# Designing a nanobody against LppU

The target is the lipoprotein LppU from Mycobacteroides: MLTPVDCQDSRANYRVIQRVAKPQECVGDADRQYYQNDKDGEWTACLDLAWNSRNCMSFESKDLVSQVDCADSRALDRERPTQLLLNSATAAGCAYGGFAHPIRRFTVCTETQN

The starting nanobody, numbered sequentially along its chain, is: EVQLVESGGGLVQPGGSLTLSCAASGSFFSINIMAWYRQAPGKKRELVAGISSDGSTDYMDSVKGRFTISRDNAKNSVYLQMNSLRAEDTAVYYCTAADERRRYRDTFAYWGQGTLVTVSS

In silico complex, binder last:
């Protein structure tokens, strides 16, 4: 589950790249959107995964992502960032796969940890 | 299990053209990226071109403007039109495909056996 602290904390799993009213206003290759419509009004945080070269991202589910130590064997589906490809719309250049951003044209290559 | 079958390689003179084709068959979840890699004797394998299911493409610099990648999503097939061929394009060309295991992430899981392209006068 994504919470506001996940977006703004130094331990954050996501980085805010835009603040807009509705999710469809986010750039189409944002990694995720966080939508609020409450008494303070409607807003959406457009988010990228906060890749850090010192850590891995653990994908316990599509909605449950956390930064973990790459050596933490208890964490599921750990991905270590290996390379940033500029001017790239696909993960085709990533030896072990990655996360493409075809509109902003960058790709984060990763390697799944065992 | 997925099989990739390349075709279209051969011997061609400098300045000539070839079209490579690759079709994926078998049982798979979905194919997001298809790509062509090549390997010349004594060299490392390198990406030539890639194309995602939404039509986004990447090309290595030395082939940009000369090669065009395209795909038919309904047939899970990818094509490489190679024009203005040069001696340095001589290599074994490999088709590869990534299936989608999780949202956003692609991992190349399937590789063809390769088709030889020789550019020689």
């Amino acid at each position: 589950m994504l919470t506001p602290v996940d977006c703004q904390d130094s331990r954050a799993n996501y980085r805010v790249i835009q603040r807009v009213a509705k999710p469809q206003e986010c750039v189409g290759d944002a990694d995720r959107q966080y939508y609020q419509n409450d008494k303070d009004g409607e807003w959406t945080a457009c988010l990228d995964l906060a890749w850090n070269s010192r850590n891995c991202m653990s994908f316990e589910s599509k909605d449950l992502v956390s930064q973990v130590d790459c050596a933490d064997s208890r964490a599921l589906d750990r991905e270590r960032p290996t390379q940033l490809l500029l001017n790239s719309a696909t993960a085709a250049g990533c030896a072990y796969g990655g996360f493409a951003h075809p509109i902003r044209r960058f790709t984060v290559c990763t390697e799944t940890q065992n | 299990e997925v099989q990739l079958v390349e075709s279209g390689g051969g011997l061609v003179q400098p300045g000539g053209s070839l079209t490579l084709s690759c079709a994926a068959s078998g049982s798979f979840f979905s194919i997001n990226i298809m790509a062509w890699y090549r390997q010349a004797p004594g060299k490392k394998r390198e990406l030539v071109a890639g194309i995602s299911s939404d039509g986004s493409t990447d090309y290595m610099d030395s082939v940009k403007g000369r090669f065009t990648i395209s795909r038919d999503n309904a047939k899970n097939s990818v094509y490489l039109q190679m024009n203005s061929l040069r001696a340095e394009d001589t290599a074994v060309y490999y088709c590869t495909a990534a299936d989608e295991r999780r949202r956003y992430r692609d991992t190349f899981a399937y590789w063809g056996q390769g088709t030889l392209v020789t550019v020689s006068s």

Every structure and every shift in binding described here comes from computation, and none has been checked by experiment.

Mutant 1 is S56L+D106N. In the starting binder, S56 in CDR2 grazes target A89, T90 and P102, while D106 in CDR3 shares a backbone-to-backbone hydrogen bond with target G98. The pair yields a binder predicted to grip about as firmly as the start. L56 settles against target P102, but N106 loses the backbone bond, and binder contacts with target D77 and T110 loosen. A gain and a loss may be cancelling out. The starting design remains the current lead.

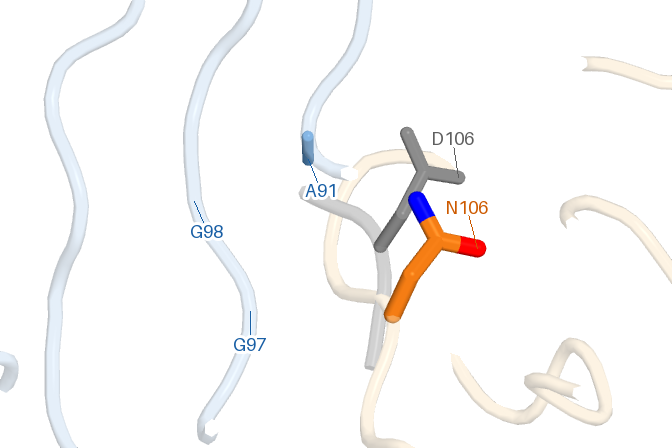
D106N beside target A91, G97 and G98, with the old side chain gray, the new one orange and target residues blue. The close-ups each come from a single predicted structure, whose polar contacts are dashed; the discussion ignores those that don't recur across predictions.

Mutant 2 is F108L, replacing a CDR3 phenylalanine that rests on target A92. The short version: likely better binding. Leucine keeps that contact, although binder R102 lets go of target D77. The contacts offer no clear explanation, but a smaller hydrophobic side chain may sit more comfortably against the alanine. F108L is carried forward.

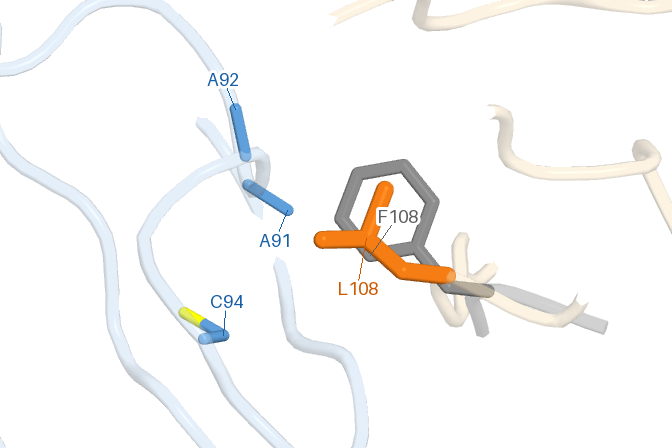
F108L with target A91, A92 and C94.

Mutant 3 is G50S+Y104H. In the current lead, G50 in CDR2 brushes target A92, and Y104 in CDR3 leans on target K62. The double replacement is predicted to compromise affinity severely. The binder can no longer be placed reliably, so there are no new contacts to read. Serine might crowd a spot suited to glycine, or histidine might unsettle the loop. The two effects cannot be separated, and neither replacement is kept.

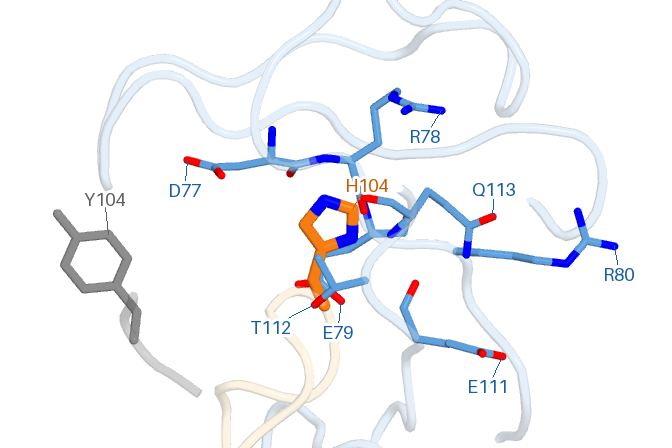
Y104H overlaid on the earlier design's pose, with target D77 to R80 and E111 to Q113.

Mutant 4 is R105S. This CDR3 arginine lies against target E79 and F99, forms a salt bridge with that glutamate and hydrogen-bonds to target T112. Computed affinity following R105S turns out far lower, and the modelled arrangement is uncertain. Serine has neither the positive charge nor the reach of arginine, so it probably leaves these partners unserved. The arginine stays.

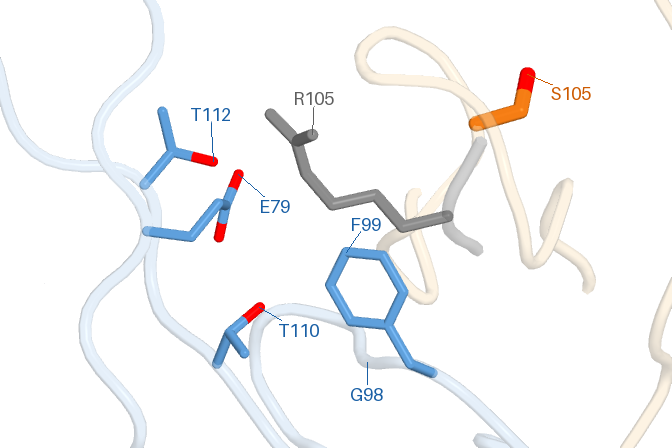
Binder R105S overlaid on the earlier design's pose, with target E79, G98, F99, T110 and T112.

Mutant 5 is D58E. In CDR2, D58 nestles against the target's S88 to T90 loop, hydrogen-bonding to the S88 and T90 side chains and the A89 and T90 backbone. It also forms a salt bridge with the target's own R105. Modelling suggests that the binder loses a great deal of affinity upon D58E, and no dependable complex emerges. Glutamate keeps the charge, so the likely problem is geometry: an extra methylene could push the carboxylate out of register. D58 stays.

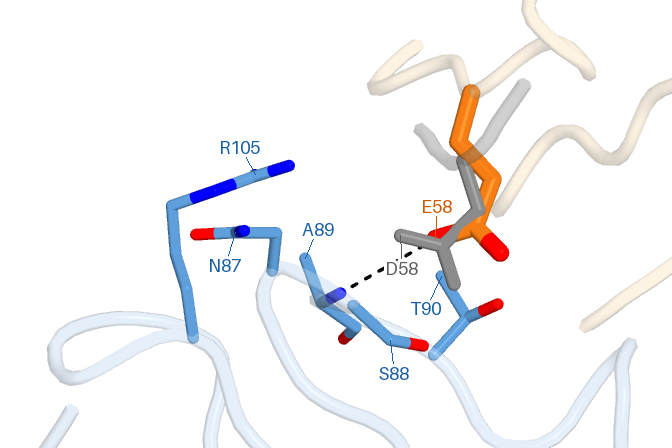
D58E with target N87, S88, A89, T90 and R105.

Mutant 6 is D58H+T107E, changing that same aspartate along with a CDR3 threonine in faint contact with target Y96 and G97. With both in place, binding is expected to fall sharply relative to the current lead. The model finds no convincing placement. Losing the aspartate's network is a plausible cause, given mutant 5, though T107E may contribute. Both are dropped.

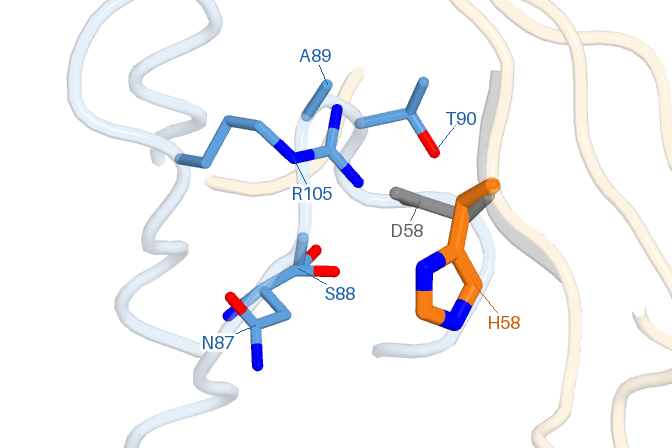
D58H overlaid on the earlier design's pose, with target N87 to T90 and R105.

Mutant 7 is S56Y, at the serine that skims target A89, T90 and P102. It yields a binder predicted to grip more firmly than the current lead. Tyrosine lies against target P102, and binder R105 gains contact with target G98. Aromatic rings often pair well with proline, so the larger side chain probably covers a surface that serine can hardly reach. S56Y joins F108L in the current lead.

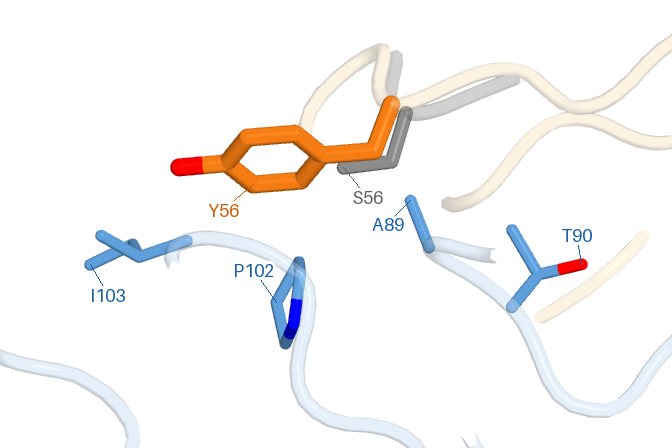
S56Y with target A89, T90, P102 and I103.

Mutant 8 is D106G+L108F. Binder D106 supplies the backbone bond to target G98, and L108 sits against target A92. The short version: likely worse binding. G106 only grazes target Y96, F108 has no lasting contact, and binder R105 loses its hold on target Y96 to G98. Restoring phenylalanine reverses a favorable step, and glycine may make the loop too flexible, but their shares are unknown. Neither is kept.

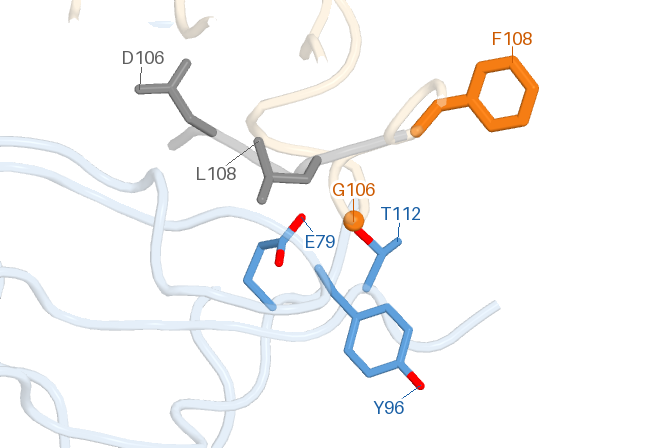
D106G+L108F with target E79, Y96 and T112, the old binder overlaid on the new pose.

Mutant 9 is R103Q, at a CDR3 arginine whose positive charge lies near that of target K62. The replacement is predicted to leave affinity about where it is. Glutamine removes the like-charge pairing but finds no regular partner on the target. Perhaps the repulsion is small to begin with, since long, flexible side chains can turn away from each other. The current lead keeps R103.

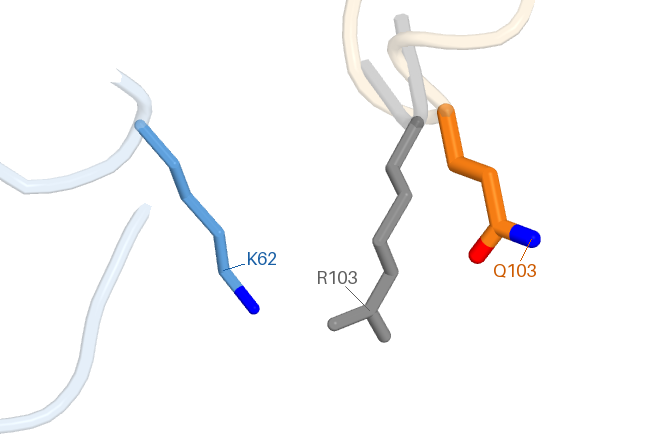
R103Q with target K62.

Mutant 10 is L108R, at the leucine resting on target A92. Predicted affinity following L108R turns out lower. Arginine makes no sustained contact, and binder R105 and T107 ease away from target G98 and G97, respectively. An alanine methyl group offers little to a charged side chain, and the mismatch seems to disturb the neighboring stretch of CDR3. Leucine stays.

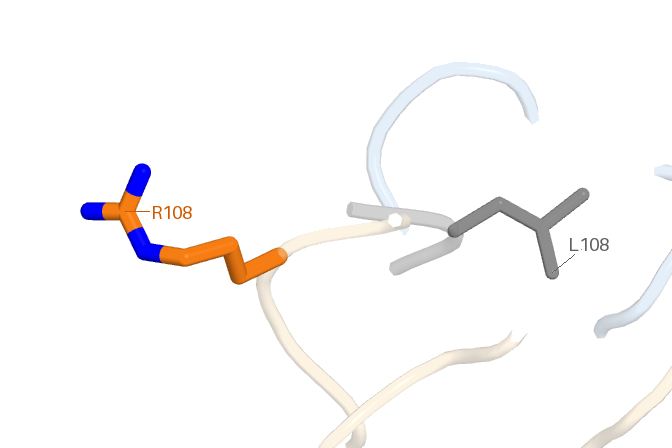
L108R, with the old binder overlaid on the new pose.

Mutant 11 is S52Y, at a CDR2 serine that just reaches target T90. Modelling suggests a large loss of affinity upon this replacement. With no trustworthy structure for the complex, the reason is a guess: there may be too little room for an aromatic ring so close to the target loop that binder D58 holds. The current lead is unchanged.

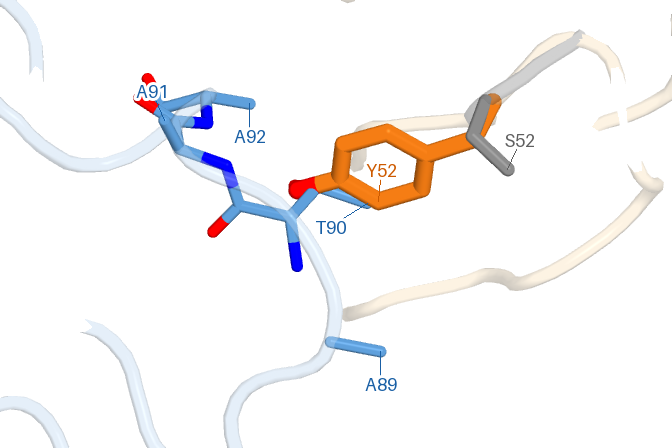
S52Y overlaid on the earlier design's pose, with target A89 to A92.

Mutant 12 is L108M, again changing the residue against target A92. Once methionine is in place, binding is expected to stay roughly level with the current lead. M108 preserves the contact, and binder I33 picks up one with target T90. A flexible hydrophobic chain can apparently do leucine's job, but it brings no clear advantage and is not adopted.

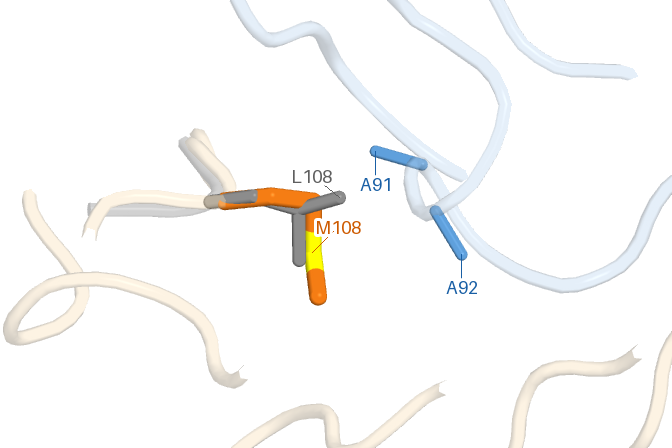
L108M with target A91 and A92.

Mutant 13 is Y56F, which removes the hydroxyl from the ring lying on target P102. It yields a binder modelled to grip about as firmly as the current lead. Phenylalanine meets both P102 and I103 on the target, which suggests that the ring supplies the benefit here and the hydroxyl matters little. Tyrosine stays.

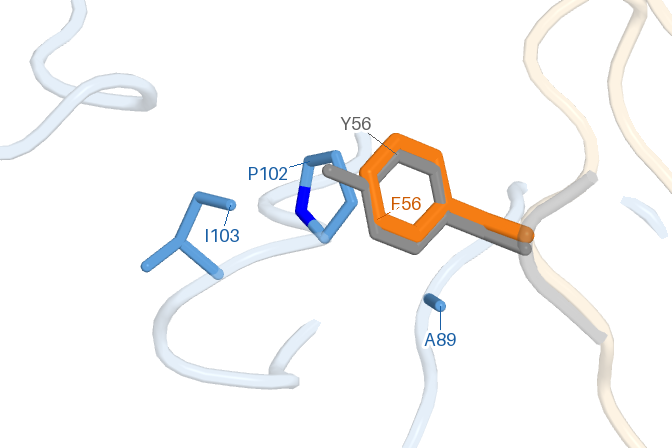
Y56F with target A89, P102 and I103.

Mutant 14 is L108I, exchanging the leucine on target A92 for its isomer. In short, the prediction is weaker binding. Isoleucine fails to stay in touch with the target, while binder R105 loses its salt bridge to target E79 and its links to Y96 and G97. Branching next to the backbone may alter how the loop sits, so hydrophobicity alone appears insufficient. L108 is retained.

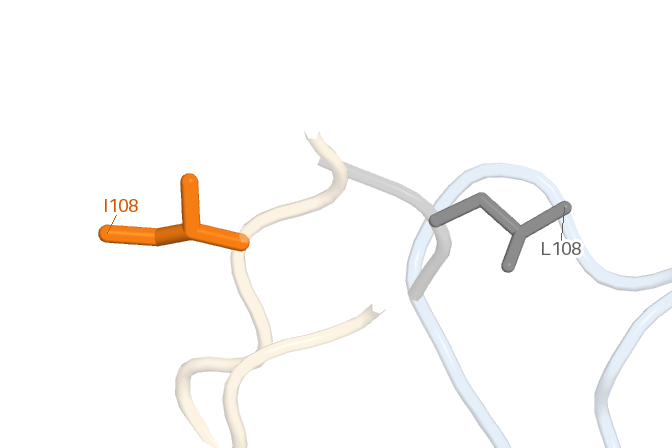
L108I, with the old binder overlaid on the new pose.

Mutant 15 is I33F, at a CDR1 isoleucine that presses against target A91 and A92. The replacement is predicted to cut affinity heavily. Phenylalanine still meets both alanines, and binder D58 loses its close fit against target T90. That modest change hardly explains so large a drop, though the bulkier ring may strain the fit along this target loop. I33 stays.

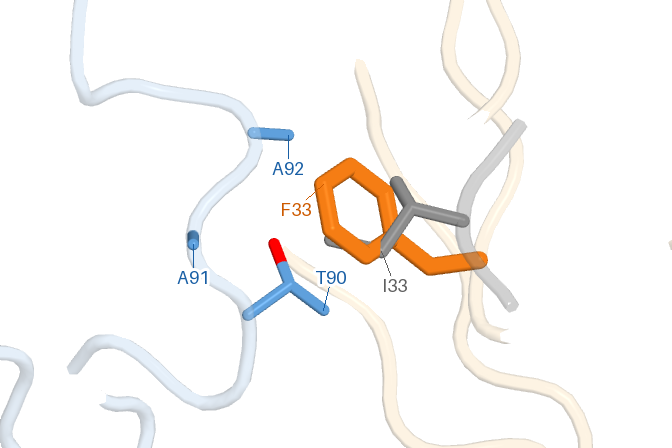
I33F with target T90, A91 and A92.

Mutant 16 is D106S, at the residue whose backbone pairs with target G98. Computed affinity following D106S turns out essentially unchanged. Serine keeps the same hydrogen bond. Because that bond uses main-chain atoms, the aspartate's charge is probably dispensable as long as the loop holds its shape. The current lead carries on with D106.

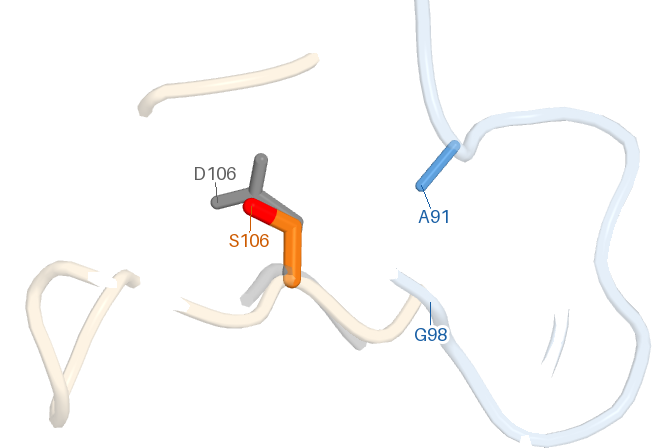
D106S with target A91 and G98.

Mutant 17 is I33E, returning to the isoleucine against target A91 and A92. Modelling suggests that the binder loses much of its affinity, and its position on the target becomes uncertain. A likely reason is that glutamate would have to shed water to sit against nonpolar alanines, with no positive charge there to compensate. The replacement is dropped.

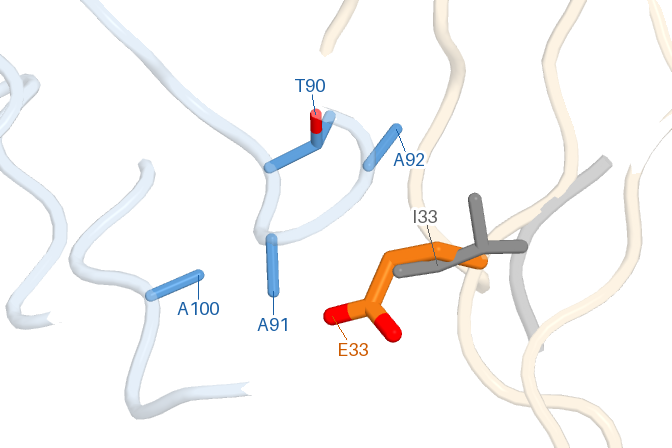
I33E with target T90, A91, A92 and A100.

Mutant 18 is R105E. In the current lead, this arginine lies along target G97 to F99, forms a salt bridge with target E79, and hydrogen-bonds to target T110 and the Y96 backbone. With glutamate there, binding is expected to decrease steeply. E105 finds no stable partner, and binder D106, T107 and L108 lose their contacts with target G98, G97 and A92. Repulsion from target E79 probably compounds the loss of an arginine that steadies this whole segment. The arginine is kept.

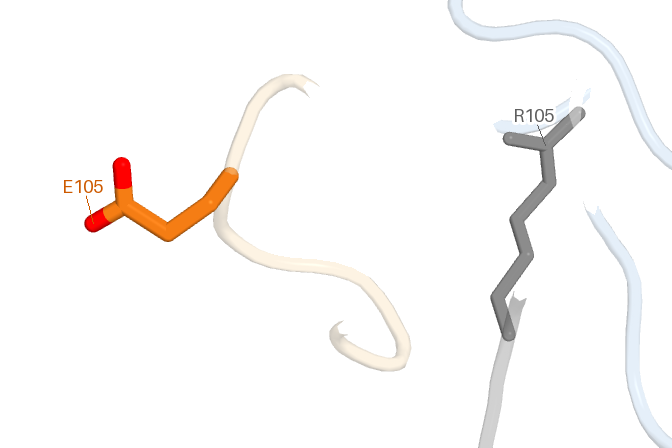
Binder R105E, with the old binder overlaid on the new pose.

Mutant 19 is S52T+Y104G. Binder S52 lightly touches target T90, while Y104 in the current lead rests on target F59 and F99. The double replacement is predicted to boost affinity. T52 fits closely against target T90, and G104 only brushes target G98 and F99. Threonine's added methyl may fill a small gap, and glycine may let CDR3 settle differently, but neither is tested alone. Both are carried forward.

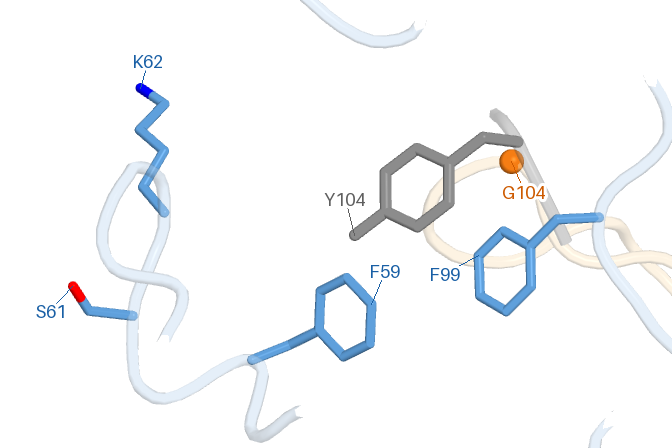
Y104G with target F59, S61, K62 and F99.

The best design overall is S52T+S56Y+Y104G+F108L, which has a confidently modelled interface and is predicted to bind far better than the start: EVQLVESGGGLVQPGGSLTLSCAASGSFFSINIMAWYRQAPGKKRELVAGITSDGYTDYMDSVKGRFTISRDNAKNSVYLQMNSLRAEDTAVYYCTAADERRRGRDTLAYWGQGTLVTVSS

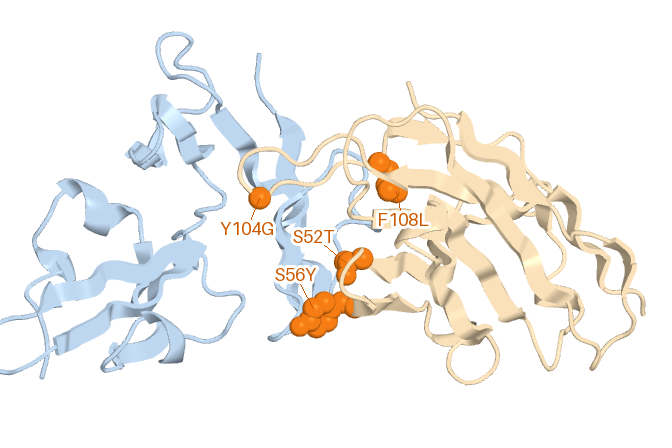
The whole final complex, with the target pale blue, the binder pale orange and side chains that differ from the start as orange spheres.

So what does LppU want from a binder? The predictions favor two charged anchors. Binder D58 ties into the target's S88 to T90 loop and pairs with target R105, and even glutamate is a poor substitute. The binder's own R105 reaches target E79 and lies along target G97 to F99, where serine and glutamate both fare very badly. Beside it, binder position 106 bonds through its backbone to target G98, which works with either aspartate or serine.

Around those anchors, the predictions favor carefully sized nonpolar contacts: isoleucine at binder position 33 against target A91, leucine or methionine at 108 against target A92, and an aromatic ring at 56 against target P102 and I103. Framework Y37 and L47 also hold target A92, though neither is varied. Threonine at binder position 52 and glycine at 104 are favored as a pair, and in that design binder R103 meets target F59 and forms a salt bridge with target D77.

The changes to avoid, as modelled, are any of the tested substitutes for either anchor, bulky rings at binder positions 33 and 52, a negative charge at 33, and arginine, isoleucine or phenylalanine at 108. The pairs G50S+Y104H and D106G+L108F are also disfavored.